User: The target is ribosome modulation factor: MARDIKLGWDVESLNKAYRQGYMAAVMGMARERCPYRGEVVVAAWEAGWEDGEQALRQDAPGLSDRIA
The starting nanobody is: EVQLVESGGGVVQPGGSLRLSCAASGFTISRAVMYWYRQAAGIERELIASIYTNGLIVYVDSVKGRFTISRDNSENTMYLQMNSLRAEDTGLYYCARMAVIPPGGNLGNPEWKEYWGQGTLVTVSS

The two are predicted to dock like this:
Amino acid sequence: MARDIKLGWDVESLNKAYRQGYMAAVMGMARERCPYRGEVVVAAWEAGWEDGEQALRQDAPGLSDRIA
Amino acid sequence: EVQLVESGGGVVQPGGSLRLSCAASGFTISRAVMYWYRQAAGIERELIASIYTNGLIVYVDSVKGRFTISRDNSENTMYLQMNSLRAEDTGLYYCARMAVIPPGGNLGNPEWKEYWGQGTLVTVSS
């Protein structure tokens, strides 16, 4: 198994993981279905998943909070 | 309307420091995936740092340990603190926001769009 060079640390690869997590949430996939291993890439995927979940609730970033 | 305005660029000697600002309007900066890019003359724009909505911050190796992202929610502004500057850090620095354009009722194919400012110039010269 060839290891991707710095997959968990490449900024562009982390953006791809973010987008995959977002789409996973939009498609109704559970957070536990994250396909990645590695603390950093999992965090990027989960950030996307959380944002996708909020998008399904129509909680656009910055609209649903109790804003100070 | 989404707007991003960078500032804080200037001329600095090697080893010096600058703090760039990215003032945002039309969205809440702390609830967005934000980036810093830079572009040297004749080179493609380089993504150098990201901050995600869950607080994850990532840097490319060439700036790691020298540059720091932060945010000030009361000013709706992101910062890039740049320390130990080198000649190769010279370039036009942009902040950017990533947005998702959700498909109308269909899960298949969202549009991923980046909004950017005009940039702020950093010159590192002896």

Model: All structures and binding effects discussed here are computed, not measured.

User: Numbering each chain sequentially, what does the binder mutation Y52R do in CDR2?

Model: Predicted affinity is far lower. Y52 rests against target L14 and Y18 and hydrogen-bonds to the side chain and backbone of N15. With arginine, the binder cannot be placed reliably, suggesting that a flexible charge is a poor substitute for the ring.

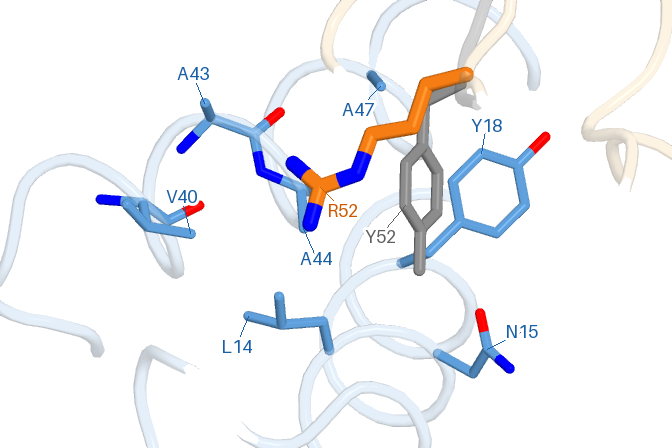
Y52R is overlaid on the parent pose near target L14, N15 and Y18, with the old side chain gray, the new orange and target residues blue. Here and below, any dashes link polar atoms that lie close in one sampled model; a bond that most other predictions lack is treated as absent in the text.

User: What about Y52Q+T53R+P110I?

Model: It is a far poorer predicted binder, with no dependable pose. Besides Y52, it replaces CDR2's T53, which hydrogen-bonds to target D51, and CDR3's P110, which touches target M23. Their effects cannot be separated here.

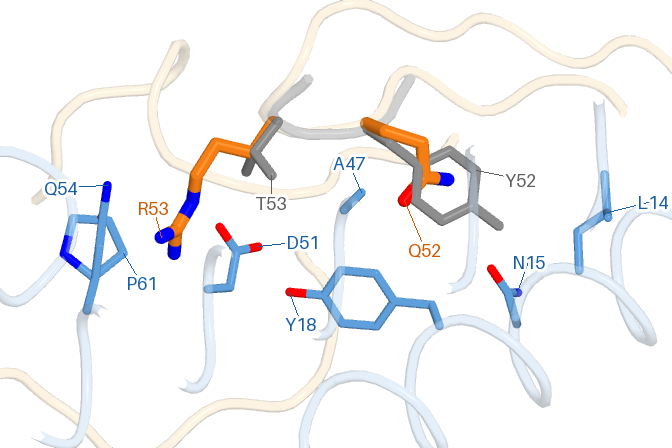
Y52Q+T53R is overlaid on the parent pose near target N15, Y18 and D51.

User: And G108D in CDR3?

Model: This is expected to reduce affinity. Neither residue makes a lasting target contact, but the binder shifts and its N54 loses a hydrogen bond to the backbone of target A43. The loop may need glycine's flexibility.

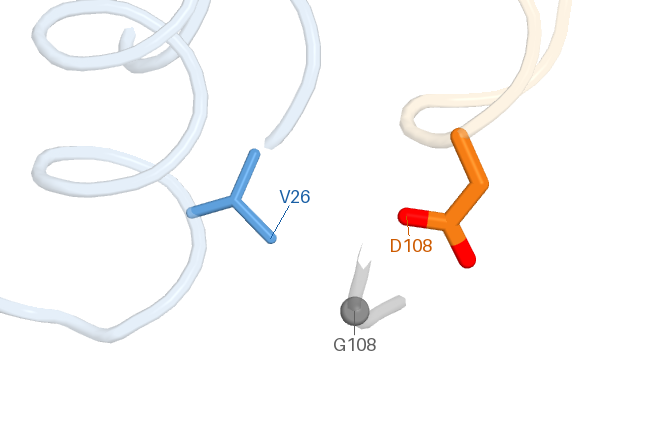
G108D appears near target V26, with the parent overlaid on the new pose.

User: How does M98E in CDR3 fare?

Model: It is computed to be unfavorable. M98 lies against target Y18 and R19; glutamate keeps the Y18 contact and forms a salt bridge with R19. However, the pose moves, costing binder Y52 its side-chain hydrogen bond to target N15 and binder W112 its contact with Y18, which may outweigh the charge pairing.

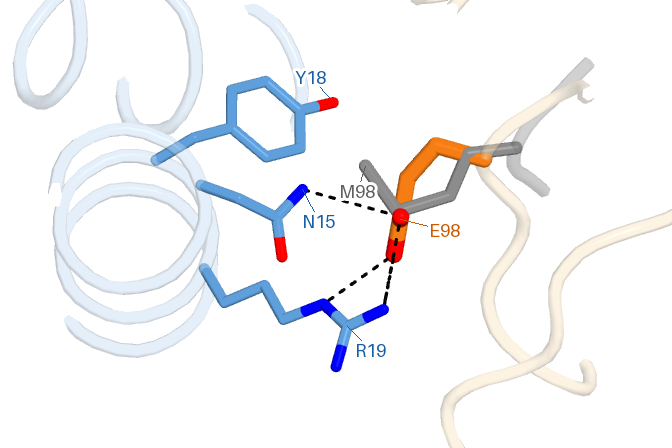
M98E is shown with target N15, Y18 and R19.

User: What does Y35N do in CDR1?

Model: Predicted affinity is higher, and this becomes the parent sequence. Asparagine gives up tyrosine's packing against target N15 but still hydrogen-bonds to it. Binder S50 now bonds to N15 too, and binder Y52 to the backbone of target L14, so the smaller residue may let its neighbors settle closer.

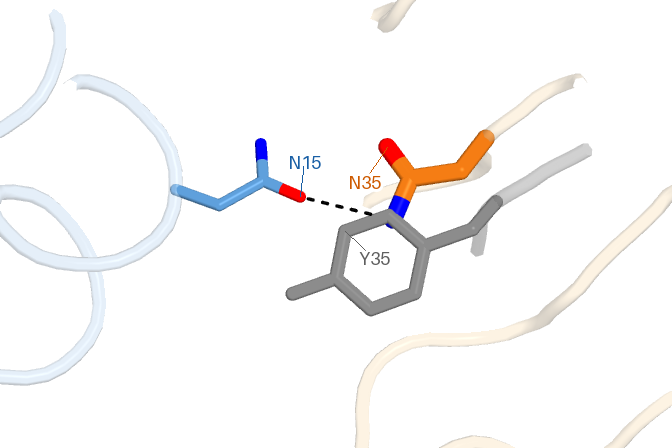
Y35N is shown beside target N15.

User: What happens with V58Y+V100S+P102L?

Model: The result is far inferior by the score. In CDR2, V58 touches target V11 and L14, whereas tyrosine touches L14 and V40 in an altered pose. In CDR3, position 100 still meets target Y22, and 102 has no stable contact either way. Crowding at 58 is plausible, but this step does not isolate it.

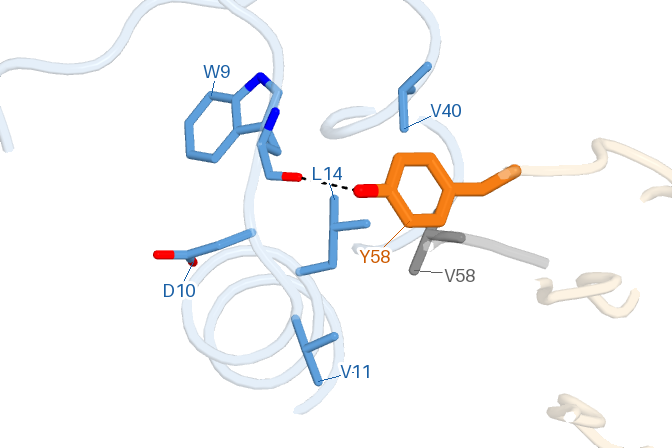
V58Y is shown with target V11, L14 and V40.

User: And V33L in CDR1?

Model: It is expected to enhance affinity and joins Y35N in the parent sequence. Valine touches only target Y18, while leucine also reaches N15. It probably fills this space better, although binder M98 loses its contacts with target N15, Y18 and R19.

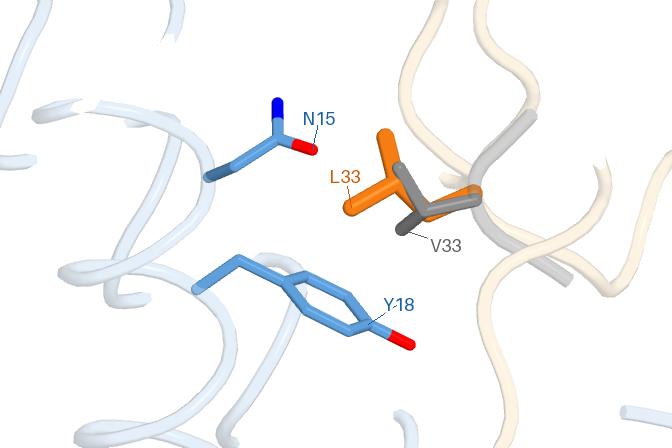
V33L appears beside target N15 and Y18.

User: What does I101Y do in CDR3?

Model: Predicted affinity is about the same, so the parent sequence keeps I101. Unlike isoleucine, tyrosine settles against target M23 as the pose adjusts, but the added contact brings no clear benefit.

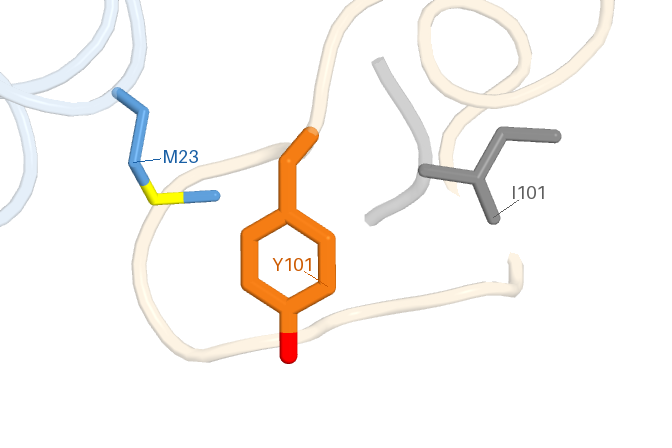
I101Y appears near target M23, with the parent overlaid on the new pose.

User: How about T53R alone?

Model: It is computed to be strongly unfavorable. Threonine touches and hydrogen-bonds to target D51; arginine forms a salt bridge with D51 and a hydrogen bond to target Q54. These look attractive, but the binder moves, suggesting that the long side chain fits poorly.

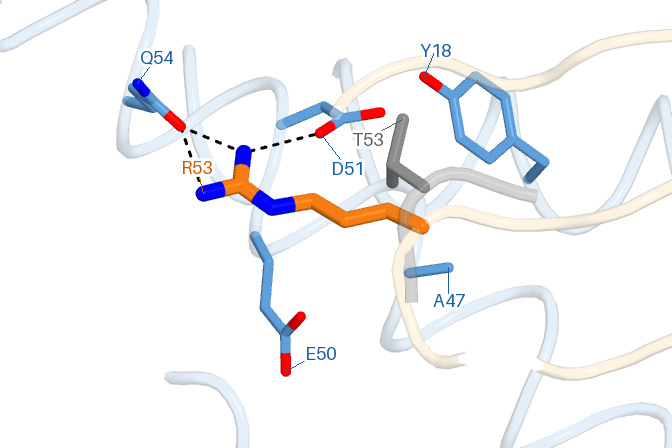
T53R is shown with target D51 and Q54.

User: And G26E+L33K+V58I?

Model: Predicted affinity is much lower. CDR1 position 26 still has no stable contact, and I58 keeps valine's partners. K33 trades leucine's packing against target N15 for a hydrogen bond, while binder N35 and S50 lose theirs to N15. Lysine may disrupt that network, though the other mutations could contribute.

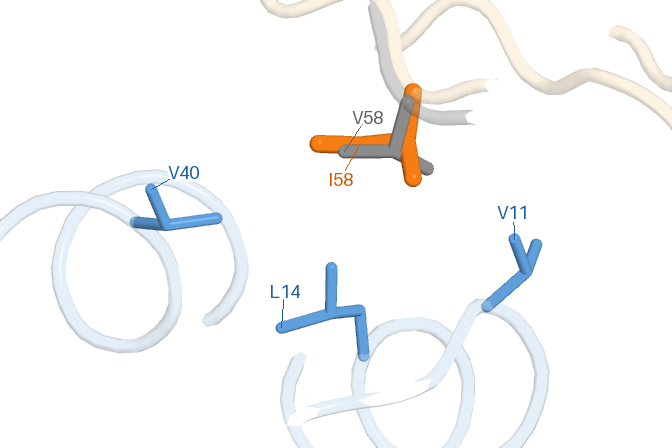
V58I is shown with target V11, L14 and V40.

User: What comes of R31Y in CDR1?

Model: It is roughly level by the score and is not carried forward. Arginine's hydrogen bond to target Q54 disappears and tyrosine finds no lasting partner, so that bond seems dispensable.

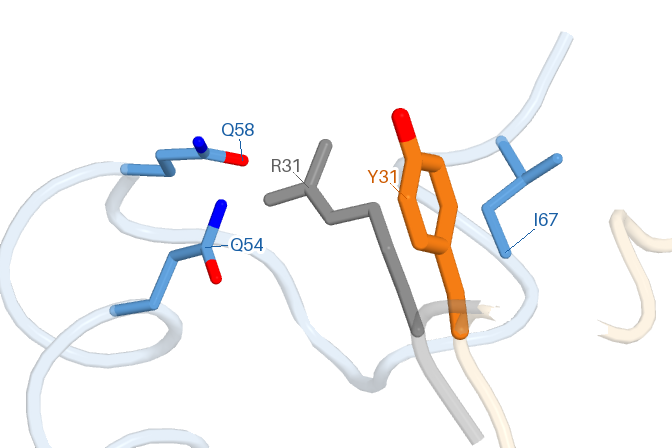
R31Y appears with target Q54, Q58 and I67.

User: What about L33Y?

Model: This is a much poorer predicted binder, and no reliable pose emerges. Leucine fits against target N15 and Y18, where there seems to be room for more than valine but not for tyrosine's ring.

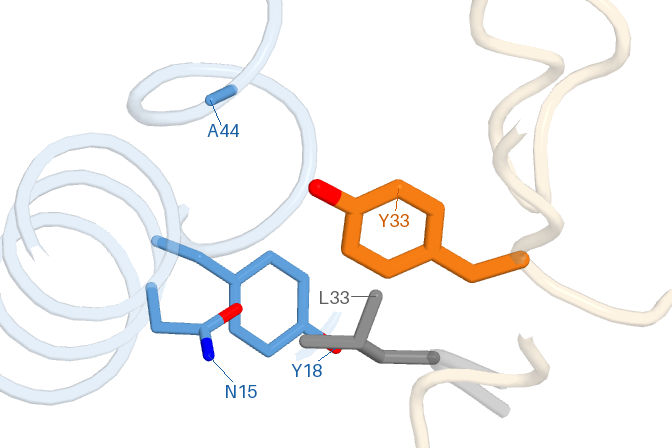
L33Y is shown with target N15, Y18 and A44.

User: And V58L?

Model: It is expected to reduce affinity sharply. Leucine still touches target V11 and L14, but the binder repositions and its Y52 stops packing against L14. The site probably prefers valine's compact shape, consistent with the steps containing V58Y and V58I.

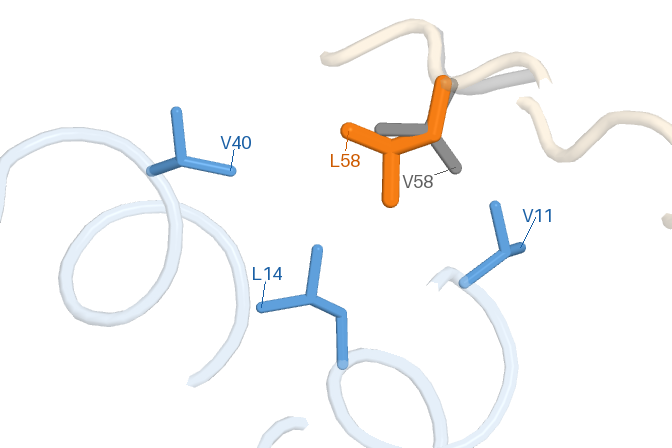
V58L appears with target V11, L14 and V40.

User: How does R31N+T53S+L107P fare?

Model: It is superior by the score and becomes the parent sequence. N31 loses arginine's bond to target Q54 and only grazes D51. S53 keeps the hydrogen bond to D51 without threonine's packing, and CDR3's P107 touches target M27 as leucine does. In the shifted pose, binder M98 regains target N15, Y18 and R19, while binder W112 leaves Y18 and Y22. No single mutation can take the credit.

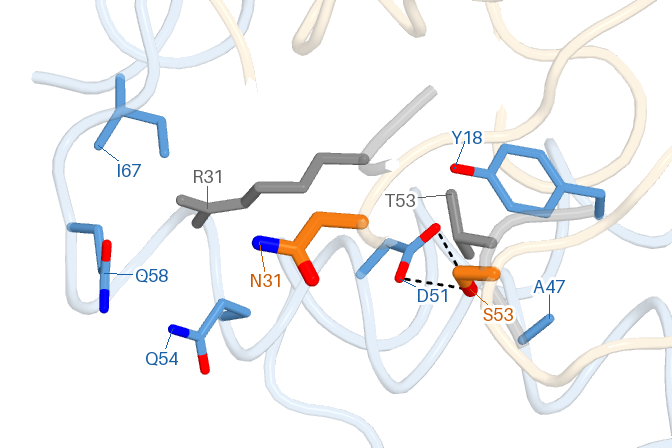
R31N+T53S is shown with target Y18, D51 and Q54.

User: What does P102I do in CDR3?

Model: Predicted affinity is lower. In this parent sequence, P102 nestles against target Y22, M23 and V26, whereas isoleucine holds no contact. Binder P107 also loses target M27, and G108 its backbone hydrogen bond to target Q20, so proline's rigidity may organize the loop.

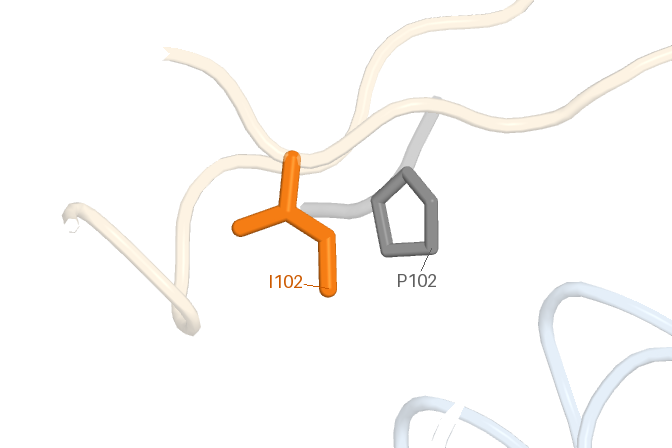
P102I is shown with the parent overlaid on the new pose.

User: And A32V+S53D+P102K?

Model: The combination is computed to be highly unfavorable. CDR1 position 32 only brushes target D51 either way. D53 replaces a hydrogen bond to D51 with a nearby like charge, and K102 abandons proline's hydrophobic patch, scarcely reaching target D59. Both repulsion and lost packing could contribute.

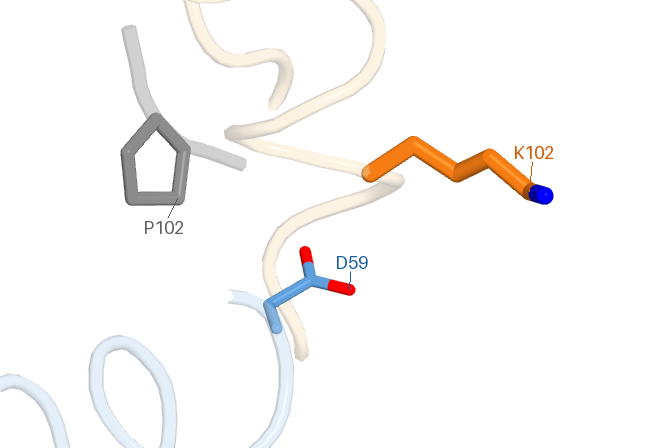
P102K appears near target D59, with the parent overlaid on the new pose.

User: What does Y52R do in the current parent sequence?

Model: It is again far inferior by the score, with no trustworthy placement. Here Y52 sits among target L14, Y18, A44 and A47 and hydrogen-bonds to L14 and N15. That largely nonpolar setting probably suits a charge poorly.

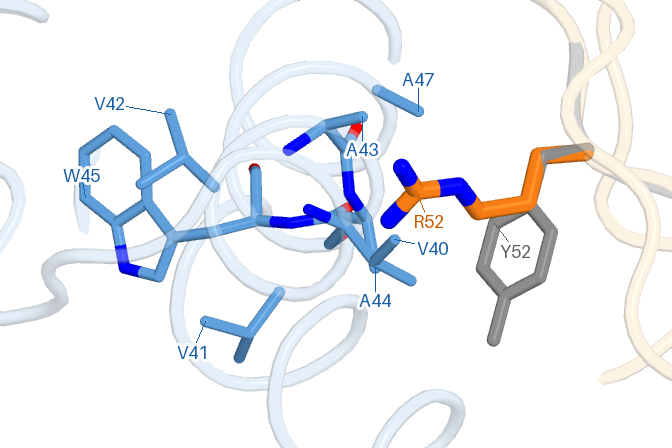
Y52R is overlaid on the parent pose near target A43, A44 and A47.

User: And G108R?

Model: It is a poorer predicted binder. Glycine's backbone hydrogen bond to target Q20 gives way to a bond from arginine to the backbone of target V26, and the shifted binder loses P102's contact with V26. Since aspartate is also unfavorable, glycine's size or flexibility probably matters more than charge.

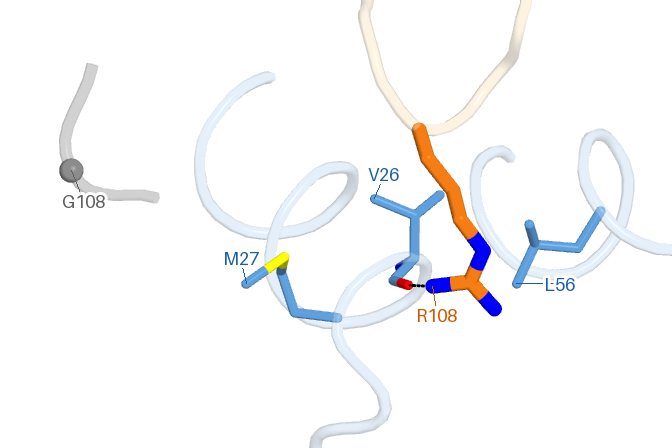
G108R appears near target V26, M27 and L56, with the parent overlaid on the new pose.

User: Which design is best overall?

Model: The design carrying R31N+V33L+Y35N+T53S+L107P is a far better predicted binder than the start, with a confidently modelled interface.

Its sequence is: EVQLVESGGGVVQPGGSLRLSCAASGFTISNALMNWYRQAAGIERELIASIYSNGLIVYVDSVKGRFTISRDNSENTMYLQMNSLRAEDTGLYYCARMAVIPPGGNPGNPEWKEYWGQGTLVTVSS

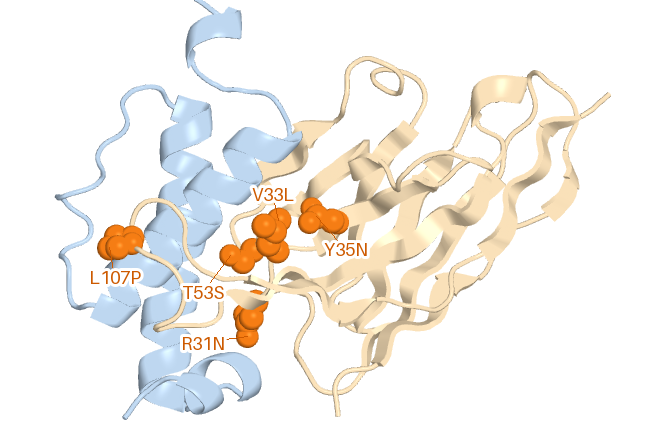
The final complex shows the target in pale blue, the binder in pale orange and the mutated side chains as orange spheres.

User: What does this target want from a binder?

Model: The predictions favor snug packing and neutral hydrogen bonds against the target's helices. Binder Y52 supplies an aromatic ring beside target L14 and Y18, and joins the small polar N35 and S50 in bonding to target N15. Nearby, the favored binder residues are a medium-sized hydrophobic leucine at 33, a compact valine at 58, and a small hydroxyl side chain at 53 facing target D51.

In CDR3, M98 and V100 cover target Y18, R19 and Y22, while P102, P107 and P110 lie along the hydrophobic patch around target M23, V26 and M27. Proline is favored at 102, and glycine at 108, where the backbone bonds to target Q20.

The predictions argue against replacing Y52, enlarging V58, putting tyrosine at 33, or introducing the charges tried at 53, 98 and 108. Even a new salt bridge can accompany lower predicted affinity when the surrounding fit changes.